Mutations in a minibinder against an EthD domain-containing protein

The site on this EthD domain-containing protein from leotiomyceta posed the problem of gripping a surface with few large side chains. Much of it was alanine, glycine and proline, with some larger nonpolar and charged residues among them.

Target sequence: MPAATATVLYPQTSDSDFKLDYYLSSHMPMVMKHFGPHGMTGYNVTKLTGTPSGDKSEYSVQCILQFEQADQIPKALAAEGATVMGDIPNFSNKQPVIFLGEVVGTN

Starting binder, 83 residues: SLKKLILVYNMIKQMLNIAKYLIKILGEKSEPYLLLLFRNFYGLFKQKVSEEDIAKLFEEALKPFSEEHQKIFRRVGKIVVNE

Modelled complex:
Amino acid sequence: MPAATATVLYPQTSDSDFKLDYYLSSHMPMVMKHFGPHGMTGYNVTKLTGTPSGDKSEYSVQCILQFEQADQIPKALAAEGATVMGDIPNFSNKQPVIFLGEVVGTN
Amino acid sequence: SLKKLILVYNMIKQMLNIAKYLIKILGEKSEPYLLLLFRNFYGLFKQKVSEEDIAKLFEEALKPFSEEHQKIFRRVGKIVVNE
């Protein structure tokens, strides 16, 4: 059974305010604590710095959450999503866009 | 406040999108997870705005969903509110 991901993207507009220090030091450790019992195995956070054309990215921060199996993601969100998403106002004035996926290749 | 109403509205939209995904992935097994999802999010909403406002925002957030999903979401919501 393939591993799965939740890709979380925070929109970047002229009025965006994203507190990266809080996100890394407080929010993501809390996410790991709450989703870990539901199959989350790790995460990575990327500060998006632009596009190949040099244009500003439509998103400023990407987080990829890694899960053991795809059906764990909606179950984790049902159990812990309110707590995790309830923390968003402490670091972002924008709601994220979330993409769910299955890992179908790796090296 | 208006800021709190906007926040709760956006969170209701996210809750409903998660609910739609639960139905897609779990089919007939989704109901216990829908109840858990709605229960946890409703608890959060009540901390920020009135129950009357939650009901109004919920009905507004339902509009883009199919009639079938709206029926399910209203039924689950009624169960949770009456707990």

Every structure and binding outcome described here was computed, and none was measured. In the starting model, the binder's first helix ran from target P89 and Q95 to target D71 and K75, while its second helix lay along target K75 to M85. Each candidate was made from the incumbent, the best design up to that point, and compared with it. Mutations always refer to the binder.

The first candidate was Q14Y+L36E. In the first helix, Q14 had hydrogen-bonded to the backbone of target P96, and in the second, L36 had rested against target A78 and A79. Due to these mutations, the predicted interaction was reinforced, and both were carried forward. Y14 kept the hydrogen bond and also met target M85 and Q95, while E36 retained the alanine contacts. Binder L44 gained target G86, although binder I18 lost target M85 and binder Y33 lost target A78. The ring's added packing was a plausible cause, but neither mutation was tested alone.

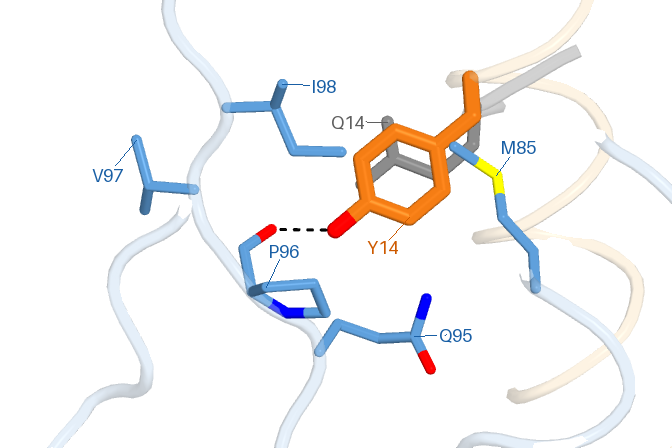
Q14Y beside target M85, Q95 and P96, with the old side chain gray, the new one orange and target residues blue. In every panel, a dashed line is a polar contact in that particular model; only those that persist from model to model count as bonds in the text.

Y14L+I18Y replaced that tyrosine along with I18, which had touched target L77. Introducing the pair greatly decreased predicted affinity. Y18 reached target L77 and I98, but L14 held only target M85. Leucine has no side-chain group that can hydrogen-bond to target P96, which may explain part of the loss.

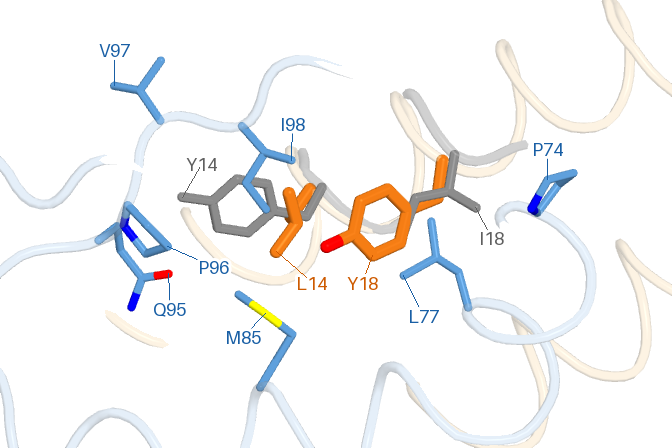
Y14L+I18Y with target L77, M85, P96 and I98.

L7V+E36D shortened two side chains: L7 had leaned on target P89, and E36 on target A78 and A79. Taken together, the mutations appeared to disfavor binding in the model. V7 made no lasting contact, and D36 only grazed target A78. Each kept its chemical character, so lost reach was the likely problem.

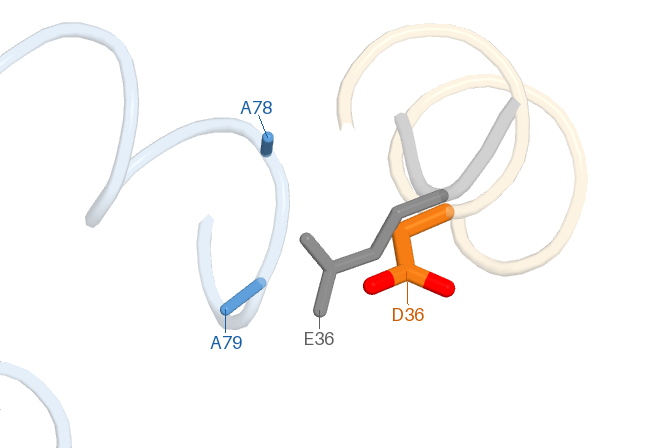
E36D near target A78 and A79.

In L26Y+L37M, the original leucines had contacted target K75 and A78, respectively. Due to these changes, the computed interaction was severely undermined. Y26 hydrogen-bonded to target K75 and M37 stayed on target A78, but that alanine lost its contact with binder E36 and its backbone hydrogen bond with binder N40. The new bond apparently could not offset a disturbed second helix.

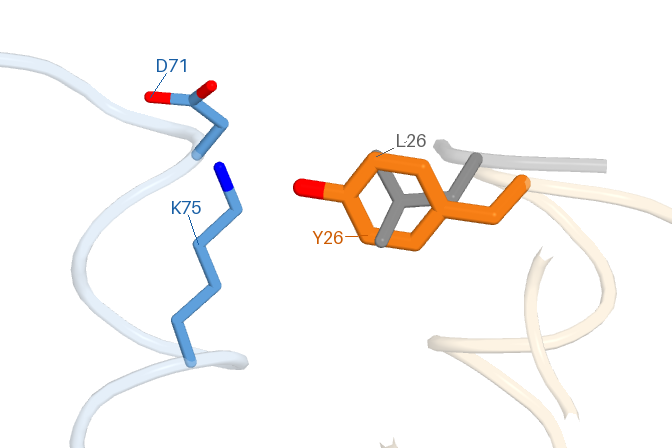
L26Y beside target D71 and K75.

Y14L+Y33D removed the tyrosine that had engaged target M85, Q95 and P96, and a second-helix tyrosine that had lain against target K75. Introducing both sharply lowered predicted affinity. D33 formed a salt bridge with target K75, while L14 again kept only target M85. An exposed ion pair competes with water and probably repaid little of what the rings had provided.

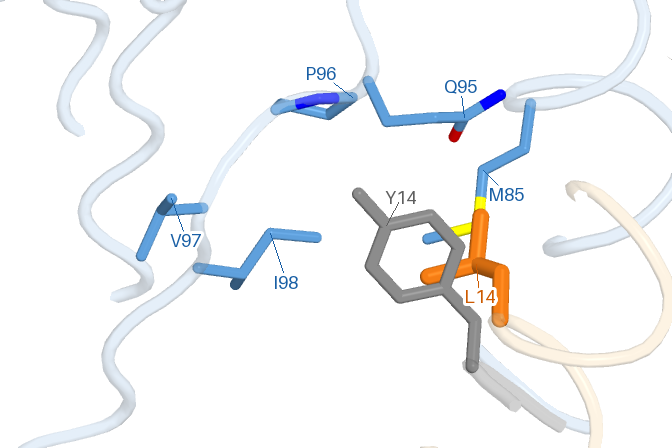
Y14L with target M85, Q95 and P96.

M11S+L44F altered the methionine next to target M85 and the leucine over target A82 and G86. As a pair, they appeared to strongly disfavor modelled binding. S11 had no stable partner, and F44 touched only target G86. Lost nonpolar contact at either position could have been responsible.

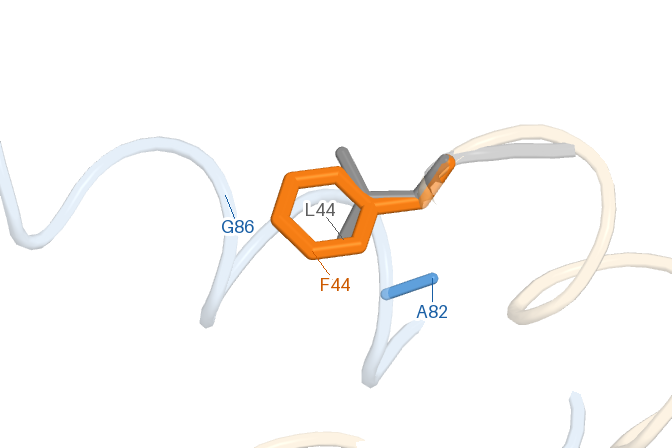
L44F near target A82 and G86.

Y21I+N40L changed Y21, which had spanned target P74 and L100, and N40, which had hydrogen-bonded to the backbone of target A78 and A79. The predicted interaction was badly undermined as a result. The binder could not be placed reliably, leaving no new contacts to interpret, though leucine cannot reproduce the hydrogen bonds of an amide side chain.

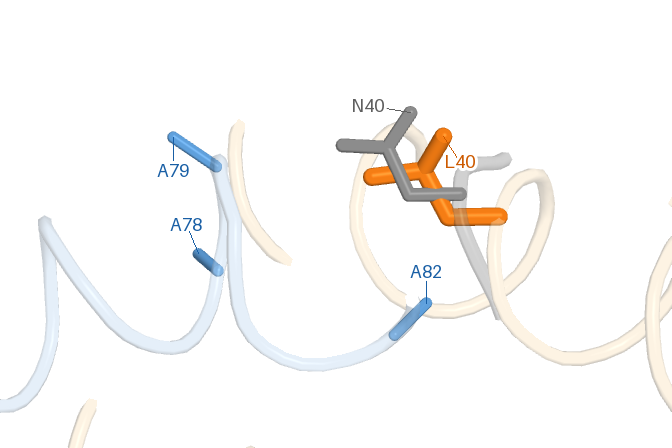
N40L with target A78, A79 and A82.

I18G removed the side chain that had met target L77. Introducing it decreased the binder's expected affinity. G18 made no persistent contact, and binder F41 lost target M85. Glycine probably left a gap in the nonpolar packing and may also have loosened the helix.

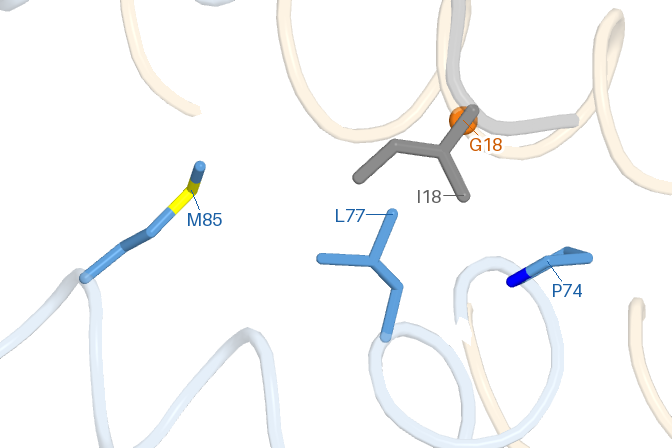
I18G beside target P74, L77 and M85.

I18L+I25S exchanged the same neighbor of target L77 and an isoleucine that had covered target D71 and P74. In combination, the mutations were predicted to disfavor binding heavily. L18 added target M85, but S25 kept only target P74, and binder L26 came away from target K75. A small polar residue may have left this end of the helix poorly supported, although its effect was not isolated.

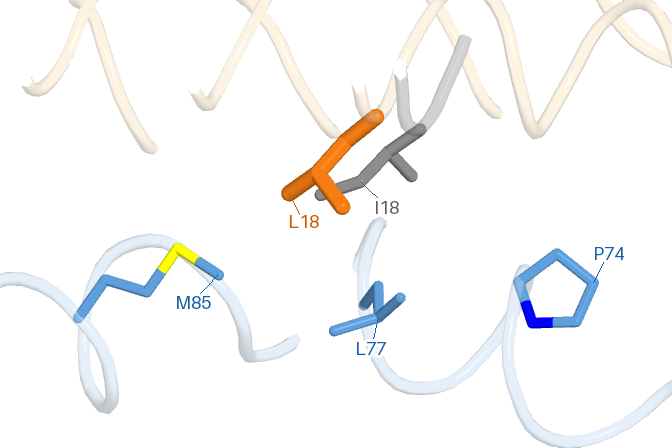
I18L with target P74, L77 and M85.

Y33E put a carboxylate in place of the ring alongside target K75. Due to this mutation, the modelled interaction was greatly weakened. E33 merely brushed target A78, while binder L26 lost target K75 and binder L44 lost target A82. This suggested that covering the lysine's hydrocarbon chain mattered more than offering it an opposite charge.

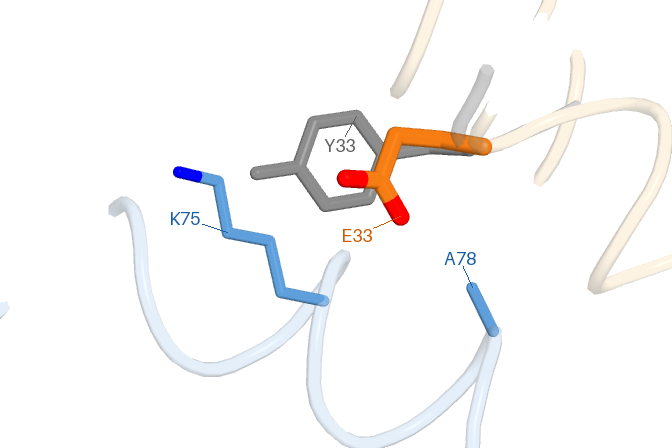
Y33E near target K75 and A78.

Y21W+N40L enlarged the ring that had touched target P74 and L100 and removed the amide bonded to the backbone of target A78 and A79. Introducing them cut predicted affinity steeply, and no trustworthy binding arrangement emerged. N40L, shared with Y21I+N40L, was a reasonable suspect, but both candidates had also given up Y21.

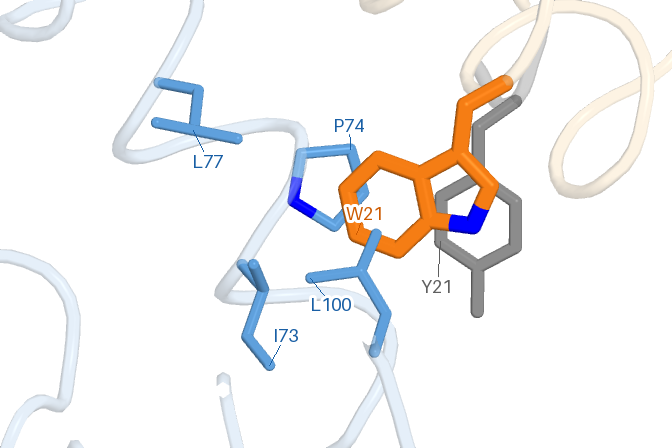
Y21W with target I73, P74, L77 and L100.

L37Y placed a ring where leucine had sat against target A78. Taken on its own, it appeared to strongly disfavor binding in the prediction. Y37 touched target L77 as well as A78, and binder I18 and Y33 gained contacts, yet binder N10, M11 and I25 lost target Q95, M85 and D71, respectively. The extra bulk may have shifted how the first helix lay on the target.

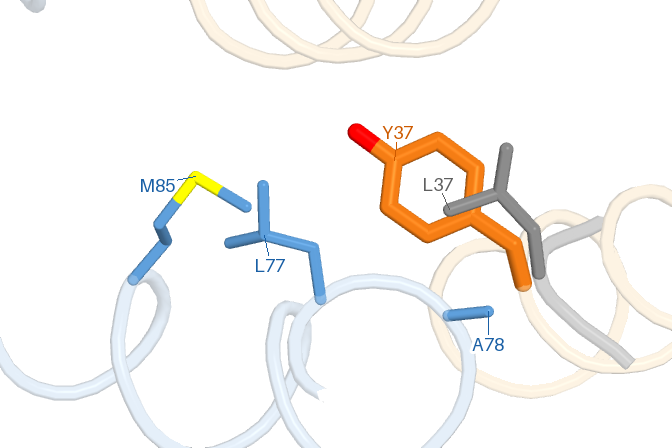
L37Y beside target L77, A78 and M85.

Y33Q+L37V reduced the side chains that had contacted target K75 and A78, respectively. With these mutations, the computed interaction was much weaker. V37 remained on target A78, which Q33 only skimmed, while binder L26 lost target K75 and binder L44 lost target G86. The resemblance to Y33E pointed to the uncovered lysine, without excluding a cost from valine.

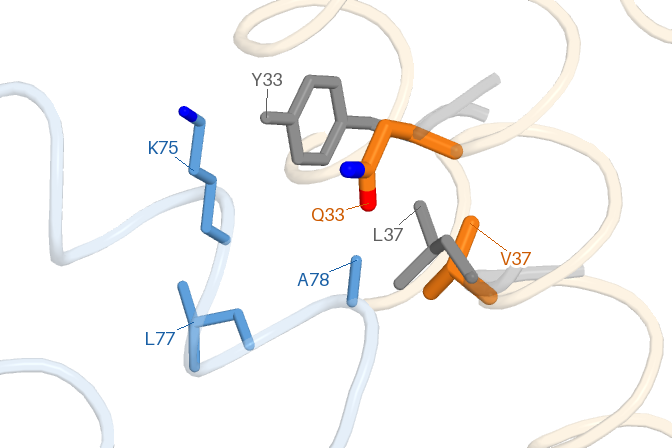
Y33Q+L37V with target K75, L77 and A78.

L26Y was then tried alone, replacing the leucine beside target K75. Introducing it decreased predicted affinity. Y26 still touched the lysine, this time without a hydrogen bond, but binder I25 lost target D71 and binder F41 lost target M85. The ring seemed to fit less well than leucine, and the larger drop with L26Y+L37M suggested that methionine had added a penalty there.

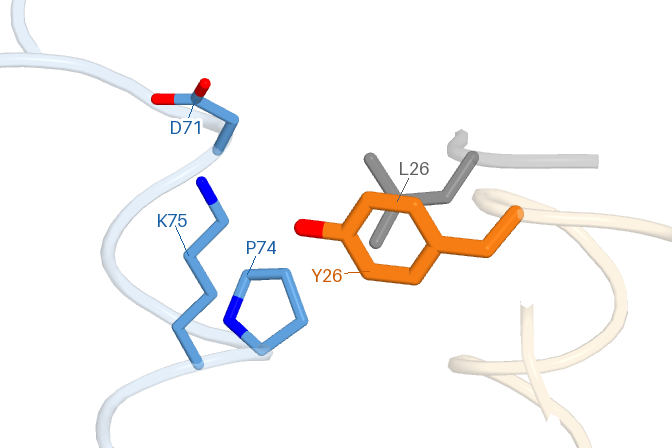
L26Y near target D71, P74 and K75.

I18F+Y33M put a ring at the position facing target L77 and took one from the position facing target K75. Together they appeared to disfavor computed binding by a wide margin. F18 added target P74, and M33 touched target P74, K75 and A78. However, binder Y21, I25 and L26 lost target P74, D71 and K75, respectively, so the new side chains may have displaced their neighbors.

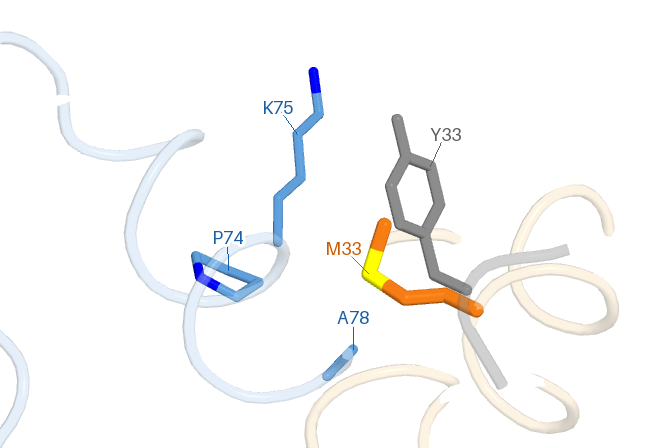
Y33M with target P74, K75 and A78.

N10Y+M11W changed adjacent first-helix residues that had touched target Q95 and M85, respectively. Due to the pair, the predicted interaction was reinforced, and this candidate became the incumbent. Y10 stayed on target Q95, while W11 lay against target G86 and P89 instead of M85. Glycine leaves backbone accessible to a flat ring, and proline pairs well with aromatics, which plausibly suited tryptophan, though Y10 may have contributed as much.

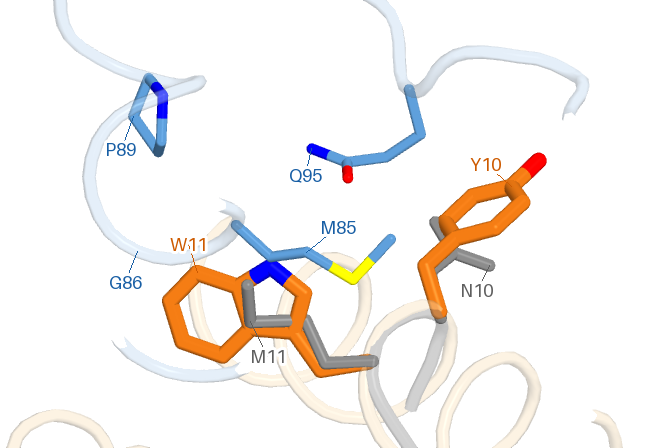
N10Y+M11W beside target M85, G86, P89 and Q95.

L22T put a smaller, more polar residue where leucine had contacted target P74. Introducing it increased predicted affinity, and it was kept in the incumbent. T22 still touched the proline. Binder L26 gained target D71 and P74, and binder Y33 regained target A78, although binder Y21 lost target P74. The smaller side chain probably let its neighbors settle closer.

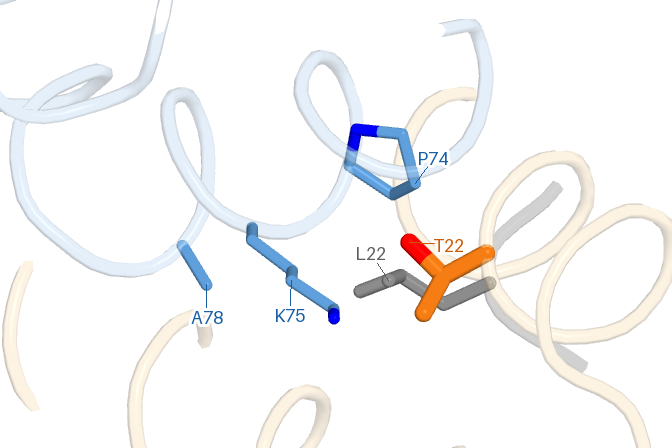
L22T with target P74, K75 and A78.

I25V+F41I trimmed the residue over target D71 and P74 and replaced the second-helix ring across target G81, A82 and M85. Taken together, they appeared to disfavor modelled binding. V25 kept its partners, but I41 held only target A82. Although binder W11 gained target M85, binder L7 left target P89, and binder Y14 lost target Q95 and its bond to P96. Removing the ring may have unsettled the adjoining helix.

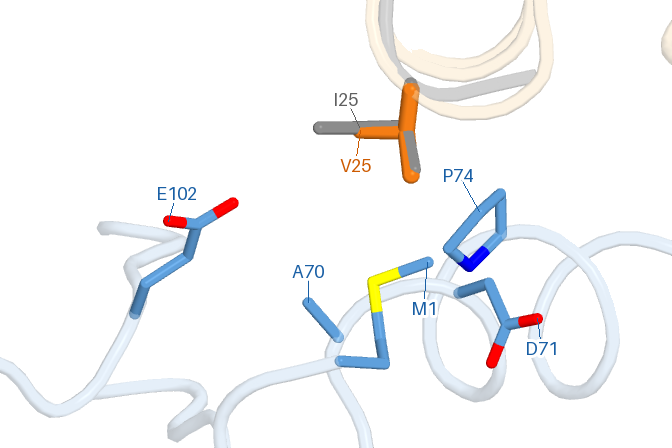
I25V near target D71 and P74.

F41K substituted a flexible, charged chain for the ring on target G81, A82 and M85. Due to this mutation, the predicted interaction was severely undermined, and the binder had no dependable placement. Contacts could not explain the result, but burying a charge against this nonpolar patch was probably costly.

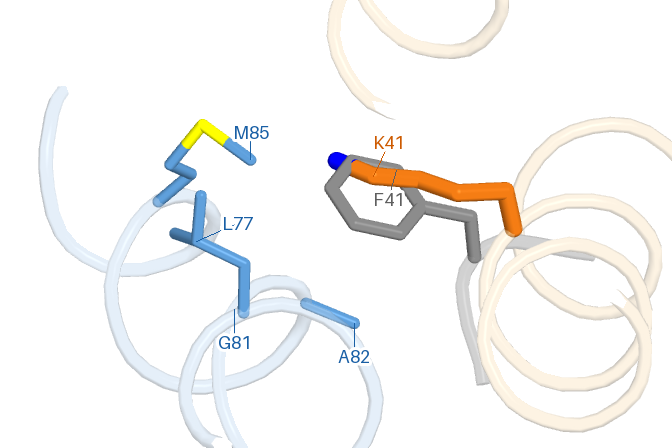
F41K with target L77, G81, A82 and M85.

The best design of the series carried N10Y+M11W+Q14Y+L22T+L36E and was predicted to bind far better than the start, with a confidently modelled interface.

Final binder: SLKKLILVYYWIKYMLNIAKYTIKILGEKSEPYLLELFRNFYGLFKQKVSEEDIAKLFEEALKPFSEEHQKIFRRVGKIVVNE

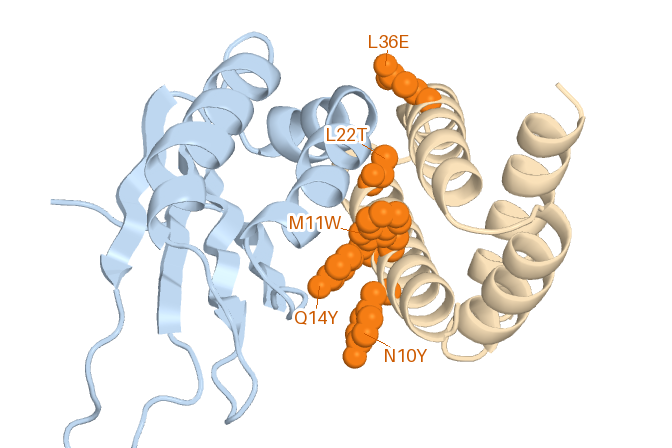
The final complex, with the target pale blue, the binder pale orange and side chains that differ from the start as orange spheres.

On the binder's first helix, the predictions favored aromatic residues facing the target from M85 to P96: Y10 on target Q95, W11 over target G86 and P89, and Y14 combining packing with a hydrogen bond to the backbone of target P96. All arrived in paired mutations, so their separate contributions remained uncertain. The preferred design also had L7 reaching target P89, a medium-sized nonpolar I18 on target L77, and Y21 on target L100. Around target D71, P74 and K75, it used a compact T22 beside the aliphatic I25 and L26.

On the second helix, the predictions favored Y33 along target K75, leucine at position 37 on target A78, and the F41 ring across target G81, A82 and M85. The amide of N40 bonded to the backbone of target A78 and A79, with E36 reaching the same alanines and L44 covering target A82 and G86. The models argued against acids at binder position 33, lysine at 41, tyrosine at 26 or 37, glycine at 18, and replacing Y21 and N40 together. An added contact, hydrogen bond or salt bridge was not enough to improve predicted binding, which seemed to depend on both helices staying seated along the site.